# Side-chain replacements in a minibinder against a Mammaliicoccus transcriptional regulator

The binder covered a surface of a Mammaliicoccus helix-turn-helix transcriptional regulator where a positively charged loop led into a largely hydrophobic helical patch. All structures and changes in binding were computed, not measured in the laboratory.

Target sequence: MSKLKQIRLQNKMTQKDVANLLNIPKTTYIGYEQGRRKLPVPIAIELGKIYNLNWTIFFDDYVLNTRTFQNT

Starting binder, 74 residues: GPPMEMTKAEIIAFLKKNYPKAAKKMDFSKLPEPSEKEALWLYYDPKENKFEVFLGPKGEPDKDQNFVDEVPVN

Co-folded model of the target and the binder:
Amino acid sequence: MSKLKQIRLQNKMTQKDVANLLNIPKTTYIGYEQGRRKLPVPIAIELGKIYNLNWTIFFDDYVLNTRTFQNT
Amino acid sequence: GPPMEMTKAEIIAFLKKNYPKAAKKMDFSKLPEPSEKEALWLYYDPKENKFEVFLGPKGEPDKDQNFVDEVPVN
């Protein structure tokens, strides 16, 4: 599951909800989630604002063990 | 328009403010001034920890883009 999809579902949002907040077409956002399109840094920054996360997290293909990492 | 692309000035400002080591390493004179139908695109490669700059059609992220430059984040 992509990091984008994982975080979106954790925040109980649809793809349409996120695309509307970003002011981009739904098909463009789906392309980011599916890995068909490279995620631009400005879009990652806006996603970080939406979810209150550091934008670099959306590029983290390494899923750290969240139980261990949360102690730091 | 959507915040998918950046101007040259926006890329320079972003790097100088948030990633000063990368800004010091990048030769901004090599970044093109896009034509009215073009834009710059800023990407991040987490495996090499690099910013990548591409030139491509304005508002059309799905079309082919041309590599311009890259710089380590740190």

The binder's first strand lay along target Lys38 to Val41, and its second strand reached target Lys38, Val41 and Trp55. Its first helix and several loops completed the interface. Each candidate carried replacements in the running best, initially the starting binder.

## The N-terminal loop and first strand

The candidate with Met4 to Lys, Tyr43 to His and Pro46 to Glu was predicted to be a comparable hit to the running best and was not retained. Lys4 lost methionine's contacts with target Ile24 and Ile43, and Glu46 lost proline's with target Phe59. His43 met target Thr27, whereas tyrosine had rested against target Lys38, Leu39 and Pro40. The binder sat differently, so the tie did not show that the original arrangement tolerated these replacements.

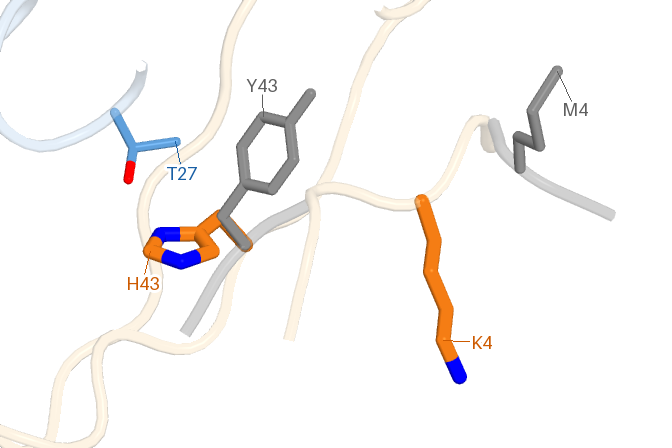
Tyr43 to His and Met4 to Lys are shown with target Thr27, the old binder overlaid on the new pose (old side chains gray, new orange, target blue). Dashes in these pictures mark polar contacts in a single prediction; the text follows the consensus of the predictions, so the two can differ.

Predicted binding after Met4 to Ile, Ala39 to Pro and Tyr43 to Met was far worse than that of the running best. The candidate could not be placed reliably. Ala39 had made no stable target contact, but proline may have distorted the first strand, which also lost the Tyr43 ring.

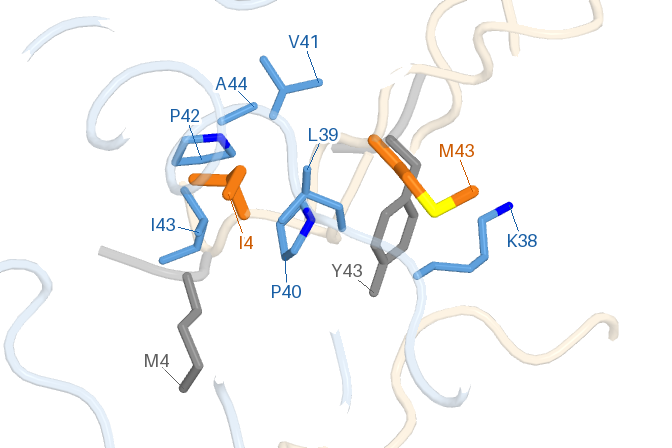
Met4 to Ile and Tyr43 to Met are overlaid on the earlier pose beside target Lys38 through Ala44.

## The strands and surrounding loops

With Phe54 to Ile in the second strand, the binder was predicted to bind more strongly and became the running best. Phenylalanine had grazed target Lys38, while isoleucine made no lasting contact, and binder Asp62 lost its salt bridge to target Arg37. These contacts did not explain the gain.

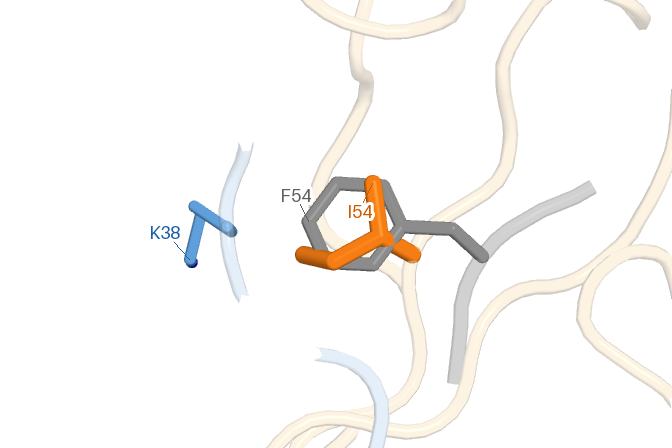
Phe54 to Ile is shown with target Lys38.

According to the structural model, Met26 to Phe decreased binding. Neither side chain at this loop position engaged the target steadily, so the cause may have lain within the binder's own fold.

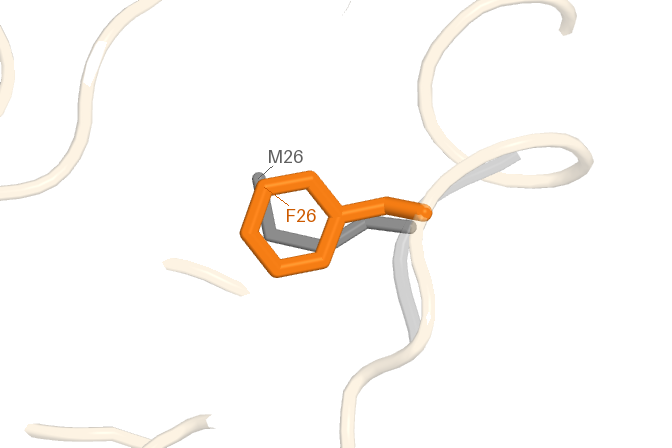
Met26 to Phe is shown, with no target residue near enough to draw.

The candidate with Tyr43 to His alone was a far weaker predicted hit than the running best. No dependable binding arrangement emerged. Histidine's smaller, more polar ring probably could not replace the broad surface that tyrosine laid against target Lys38, Leu39 and Pro40.

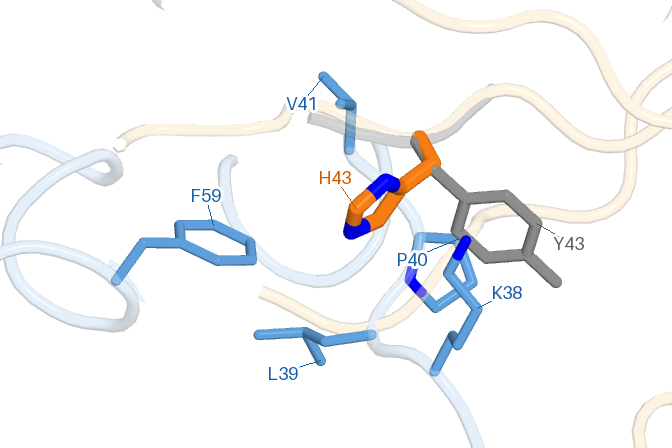
Tyr43 to His is overlaid on the earlier pose beside target Lys38 through Val41 and Phe59.

Modelled binding after Met4 to Ile, Phe51 to Tyr and Pro61 to Thr was far worse, and the binder's placement was uncertain. Met4 had touched target Ile43, and Pro61 had skimmed target Arg37. Phe51 had sat against target Val41 and Trp55, where an added hydroxyl might be costly to bury, although its effect was not isolated.

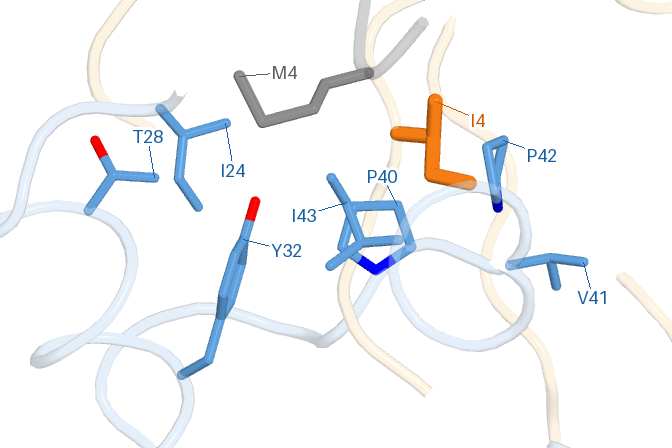
Met4 to Ile is overlaid on the earlier pose near target Ile24, Pro40 and Ile43.

The next candidate combined Trp41 to Tyr, Ile54 to Phe and Gln65 to Leu. It was predicted to bind more strongly and became the running best. Tyr41, in the first strand, gave up tryptophan's marginal contact with target Pro40. The restored Phe54 brushed target Lys38, as did binder position 65 both before and after. Such faint contacts did not account for the improvement, and no single replacement could be credited.

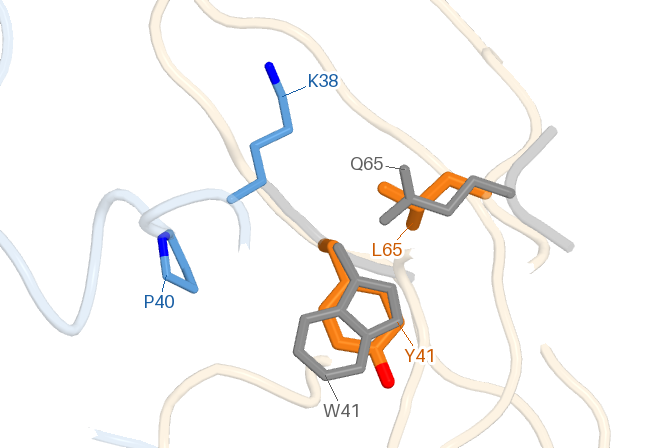
Trp41 to Tyr and Gln65 to Leu are shown with target Lys38 and Pro40.

In the model, Met4 to Lys, Tyr43 to Met and Pro57 to Lys greatly decreased binding. Lys4 kept target Ile43 but lost target Pro40, which Met4 reached in the running best. Met43 retained target Lys38 and Pro40 but not Leu39, and binder Asp62 lost a hydrogen bond to the backbone of target Lys38. Binder position 57 had no steady contact in either form. Thinner packing along the target loop plausibly contributed.

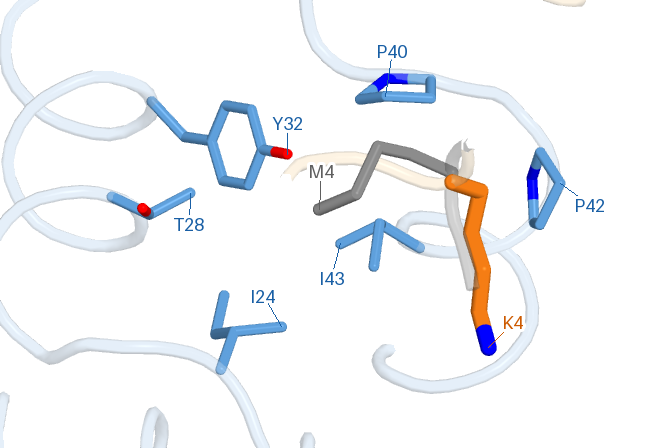
Met4 to Lys is shown near target Ile24, Pro40 and Ile43.

The candidate with Tyr43 to Met, Tyr44 to His and Glu52 to Leu was a far weaker predicted hit, with no well-defined position on the target. Besides removing the Tyr43 ring, it shrank the side chain that had covered target Trp55, Thr56 and Phe59 from binder position 44. Leucine also could not form Glu52's salt bridge with target Lys38. Any of these losses could have mattered.

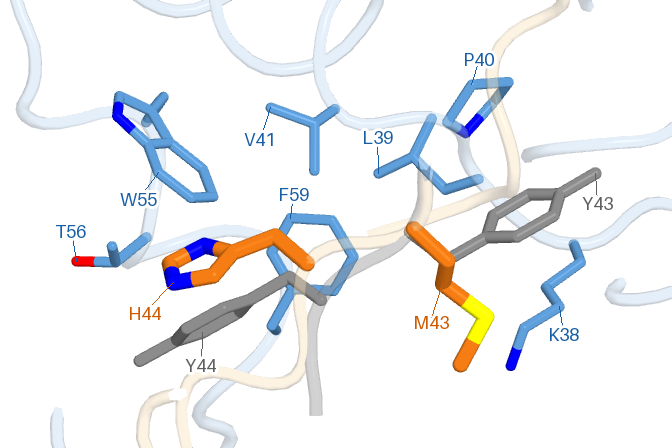
Tyr43 to Met and Tyr44 to His are overlaid on the earlier pose near target Lys38 through Val41, Trp55 and Phe59.

Computed binding after Tyr43 to Asn was far worse than that of the running best. The complex was too uncertain to assign contacts. As with histidine, a small polar side chain seemed a poor match for target Leu39, Pro40 and the hydrocarbon stem of Lys38.

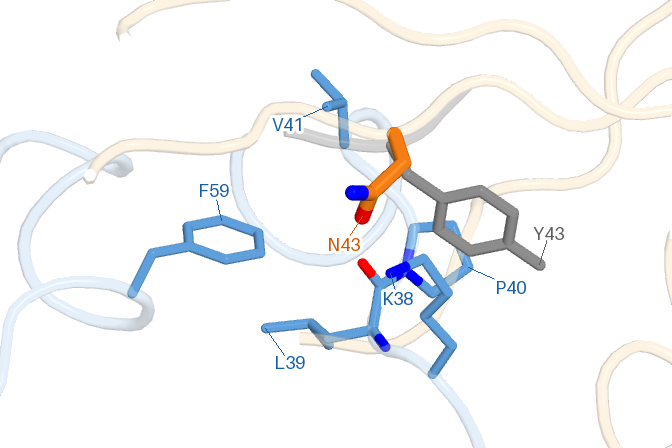
Tyr43 to Asn is overlaid on the earlier pose beside target Lys38 through Val41 and Phe59.

## The hydrophobic patch around target Val41

With Phe14 to Tyr in the first helix, the binder was expected to bind about as strongly as the running best, which stayed unchanged. The ring exchanged target Val41 and Ile45 for target Pro42. Binder Pro2 gained contacts with target Pro42, Ile43 and Glu46, while Met4 lost target Pro40 and Glu52 lost its salt bridge to target Lys38. Gains and losses may have cancelled.

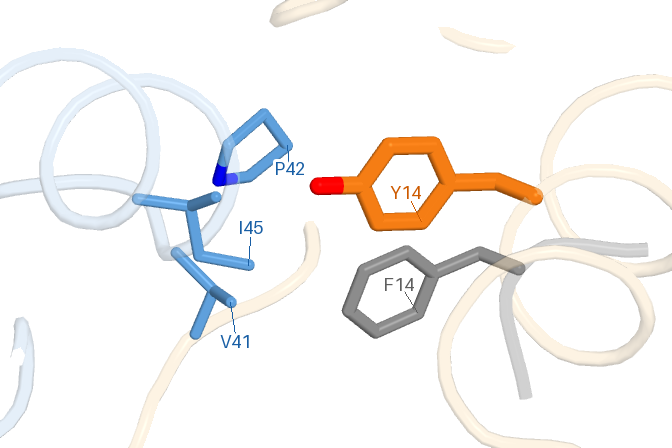
Phe14 to Tyr is shown with target Val41, Pro42 and Ile45.

According to the model, Leu42 to Tyr, Tyr44 to Trp and Phe54 to Asp sharply decreased binding, leaving no reliable arrangement. Leu42 had both nestled against target Val41 and formed a backbone-to-backbone hydrogen bond with it. Bulkier side chains at binder positions 42 and 44 may have crowded this pairing, and aspartate generally suits strands poorly.

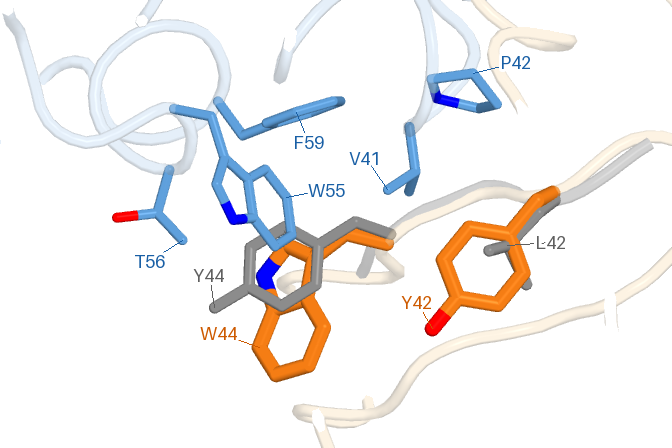
Tyr44 to Trp and Leu42 to Tyr are overlaid on the earlier pose near target Val41, Trp55 and Phe59.

The candidate with Pro3 to Glu, Phe14 to Val and Phe51 to Tyr was predicted to be a far weaker hit, and its placement was unresolved. Pro3 had lain against target Ile24 and Ile43, and both phenylalanines had met target Val41. Added charge, lost bulk and an extra hydroxyl could each have disturbed this nonpolar packing.

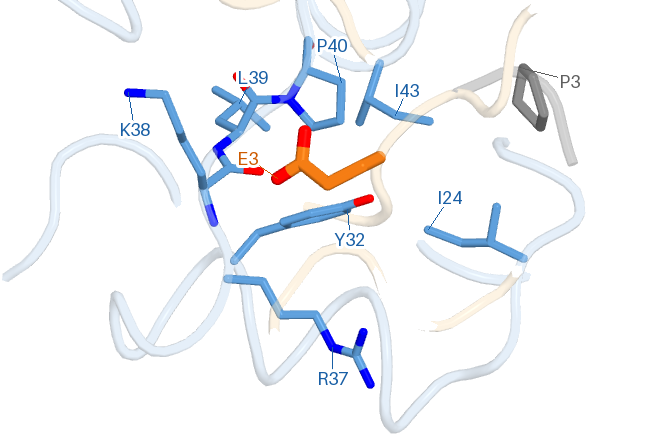
Pro3 to Glu is overlaid on the earlier pose near target Ile24, Pro40 and Ile43.

## The interface loops and adjoining strand

Predicted binding after Pro2 to Ser, Tyr43 to His and Leu65 to Trp was far worse. The binder shifted, with His43 leaving target Lys38 through Pro40 to touch and hydrogen-bond with target Thr27. Where leucine had grazed target Lys38, Trp65 met target Lys26, Thr27 and Ile30 and made a backbone hydrogen bond to target Gln15. Binder position 2 had no stable contact before or after. The new contacts apparently did not compensate for the old.

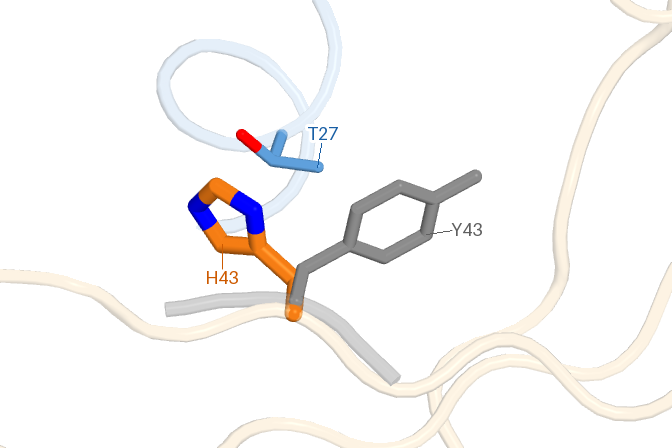
Tyr43 to His is shown with target Thr27, the old binder overlaid on the new pose.

Another candidate combined Met4 to Ile, Glu60 to Ser and Asp62 to Val. It was predicted to bind far more weakly and could not be positioned with confidence. Asp62 had leaned on target Arg37 and Glu60 had skimmed it, so removing both acids may have reduced attraction to the basic loop. Branched isoleucine may also have fitted target Pro40 and Ile43 less well than flexible methionine.

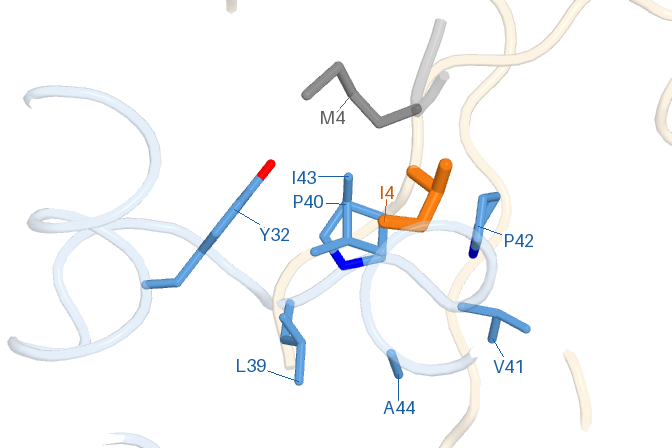
Met4 to Ile is overlaid on the earlier pose near target Tyr32 and Leu39 through Ala44.

In the model, Pro3 to Glu, Met4 to Lys and Tyr43 to His greatly decreased binding. In an altered arrangement, Glu3 traded target Ile24 and Ile43 for a salt bridge with target Lys26, Lys4 disengaged, and His43 again moved to target Thr27. The charge pair seemed a poor substitute for the hydrophobic contacts.

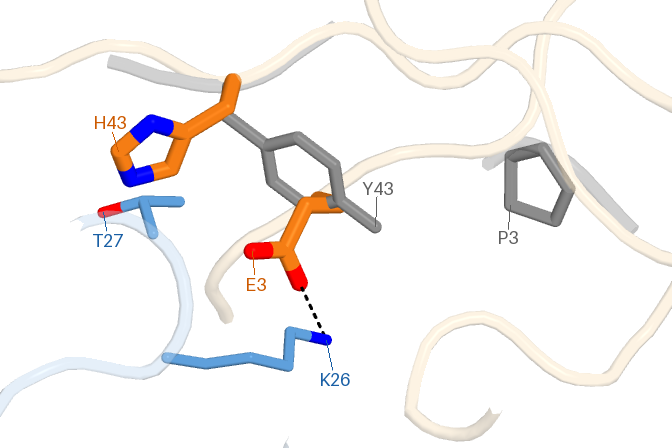
Tyr43 to His and Pro3 to Glu are shown with target Lys26 and Thr27, the old binder overlaid on the new pose.

The candidate with Tyr19 to Asn was a far weaker predicted hit than the running best and yielded no trustworthy complex. This loop tyrosine had hydrogen-bonded to target Trp55. Asparagine can also form hydrogen bonds but was probably too short to reach, and the lost ring may have supported the binder's fold.

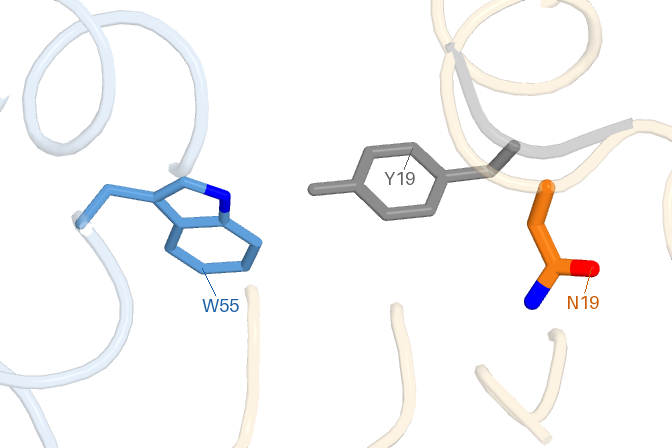
Tyr19 to Asn is overlaid on the earlier pose beside target Trp55.

## The whole interface

The best design overall carried Trp41 to Tyr and Gln65 to Leu, with position 54 returned to phenylalanine. It was predicted to bind far better than the starting binder, through a confidently modelled interface.

Final binder: GPPMEMTKAEIIAFLKKNYPKAAKKMDFSKLPEPSEKEALYLYYDPKENKFEVFLGPKGEPDKDLNFVDEVPVN

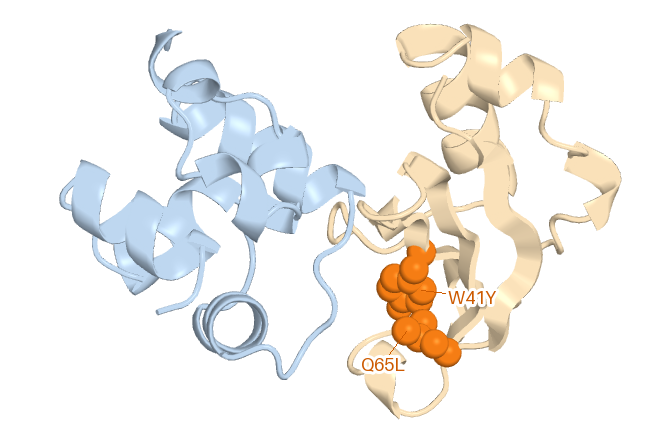
The final complex is shown with the target pale blue, the binder pale orange, and Trp41 to Tyr and Gln65 to Leu as orange spheres.

The predictions favored binder Tyr43 across target Lys38, Leu39 and Pro40, and binder Tyr19 within hydrogen-bonding reach of target Trp55. Single replacements supported both. Less directly, combined replacements favored keeping binder Leu42 and Phe51 against target Val41, Tyr44 over target Trp55 and Phe59, and nonpolar Pro3 and Met4 beside target Ile43. They likewise favored acidic Glu52 and Asp62 on the binder, facing target Lys38 and Arg37. Binder position 14 accepted either phenylalanine or tyrosine.

The predictions disfavored smaller side chains at binder positions 19 and 43, phenylalanine at 26, and most combinations that put charge into the hydrophobic contacts. The predicted gains came from positions at the margin of the interface, with the main contact residues left intact.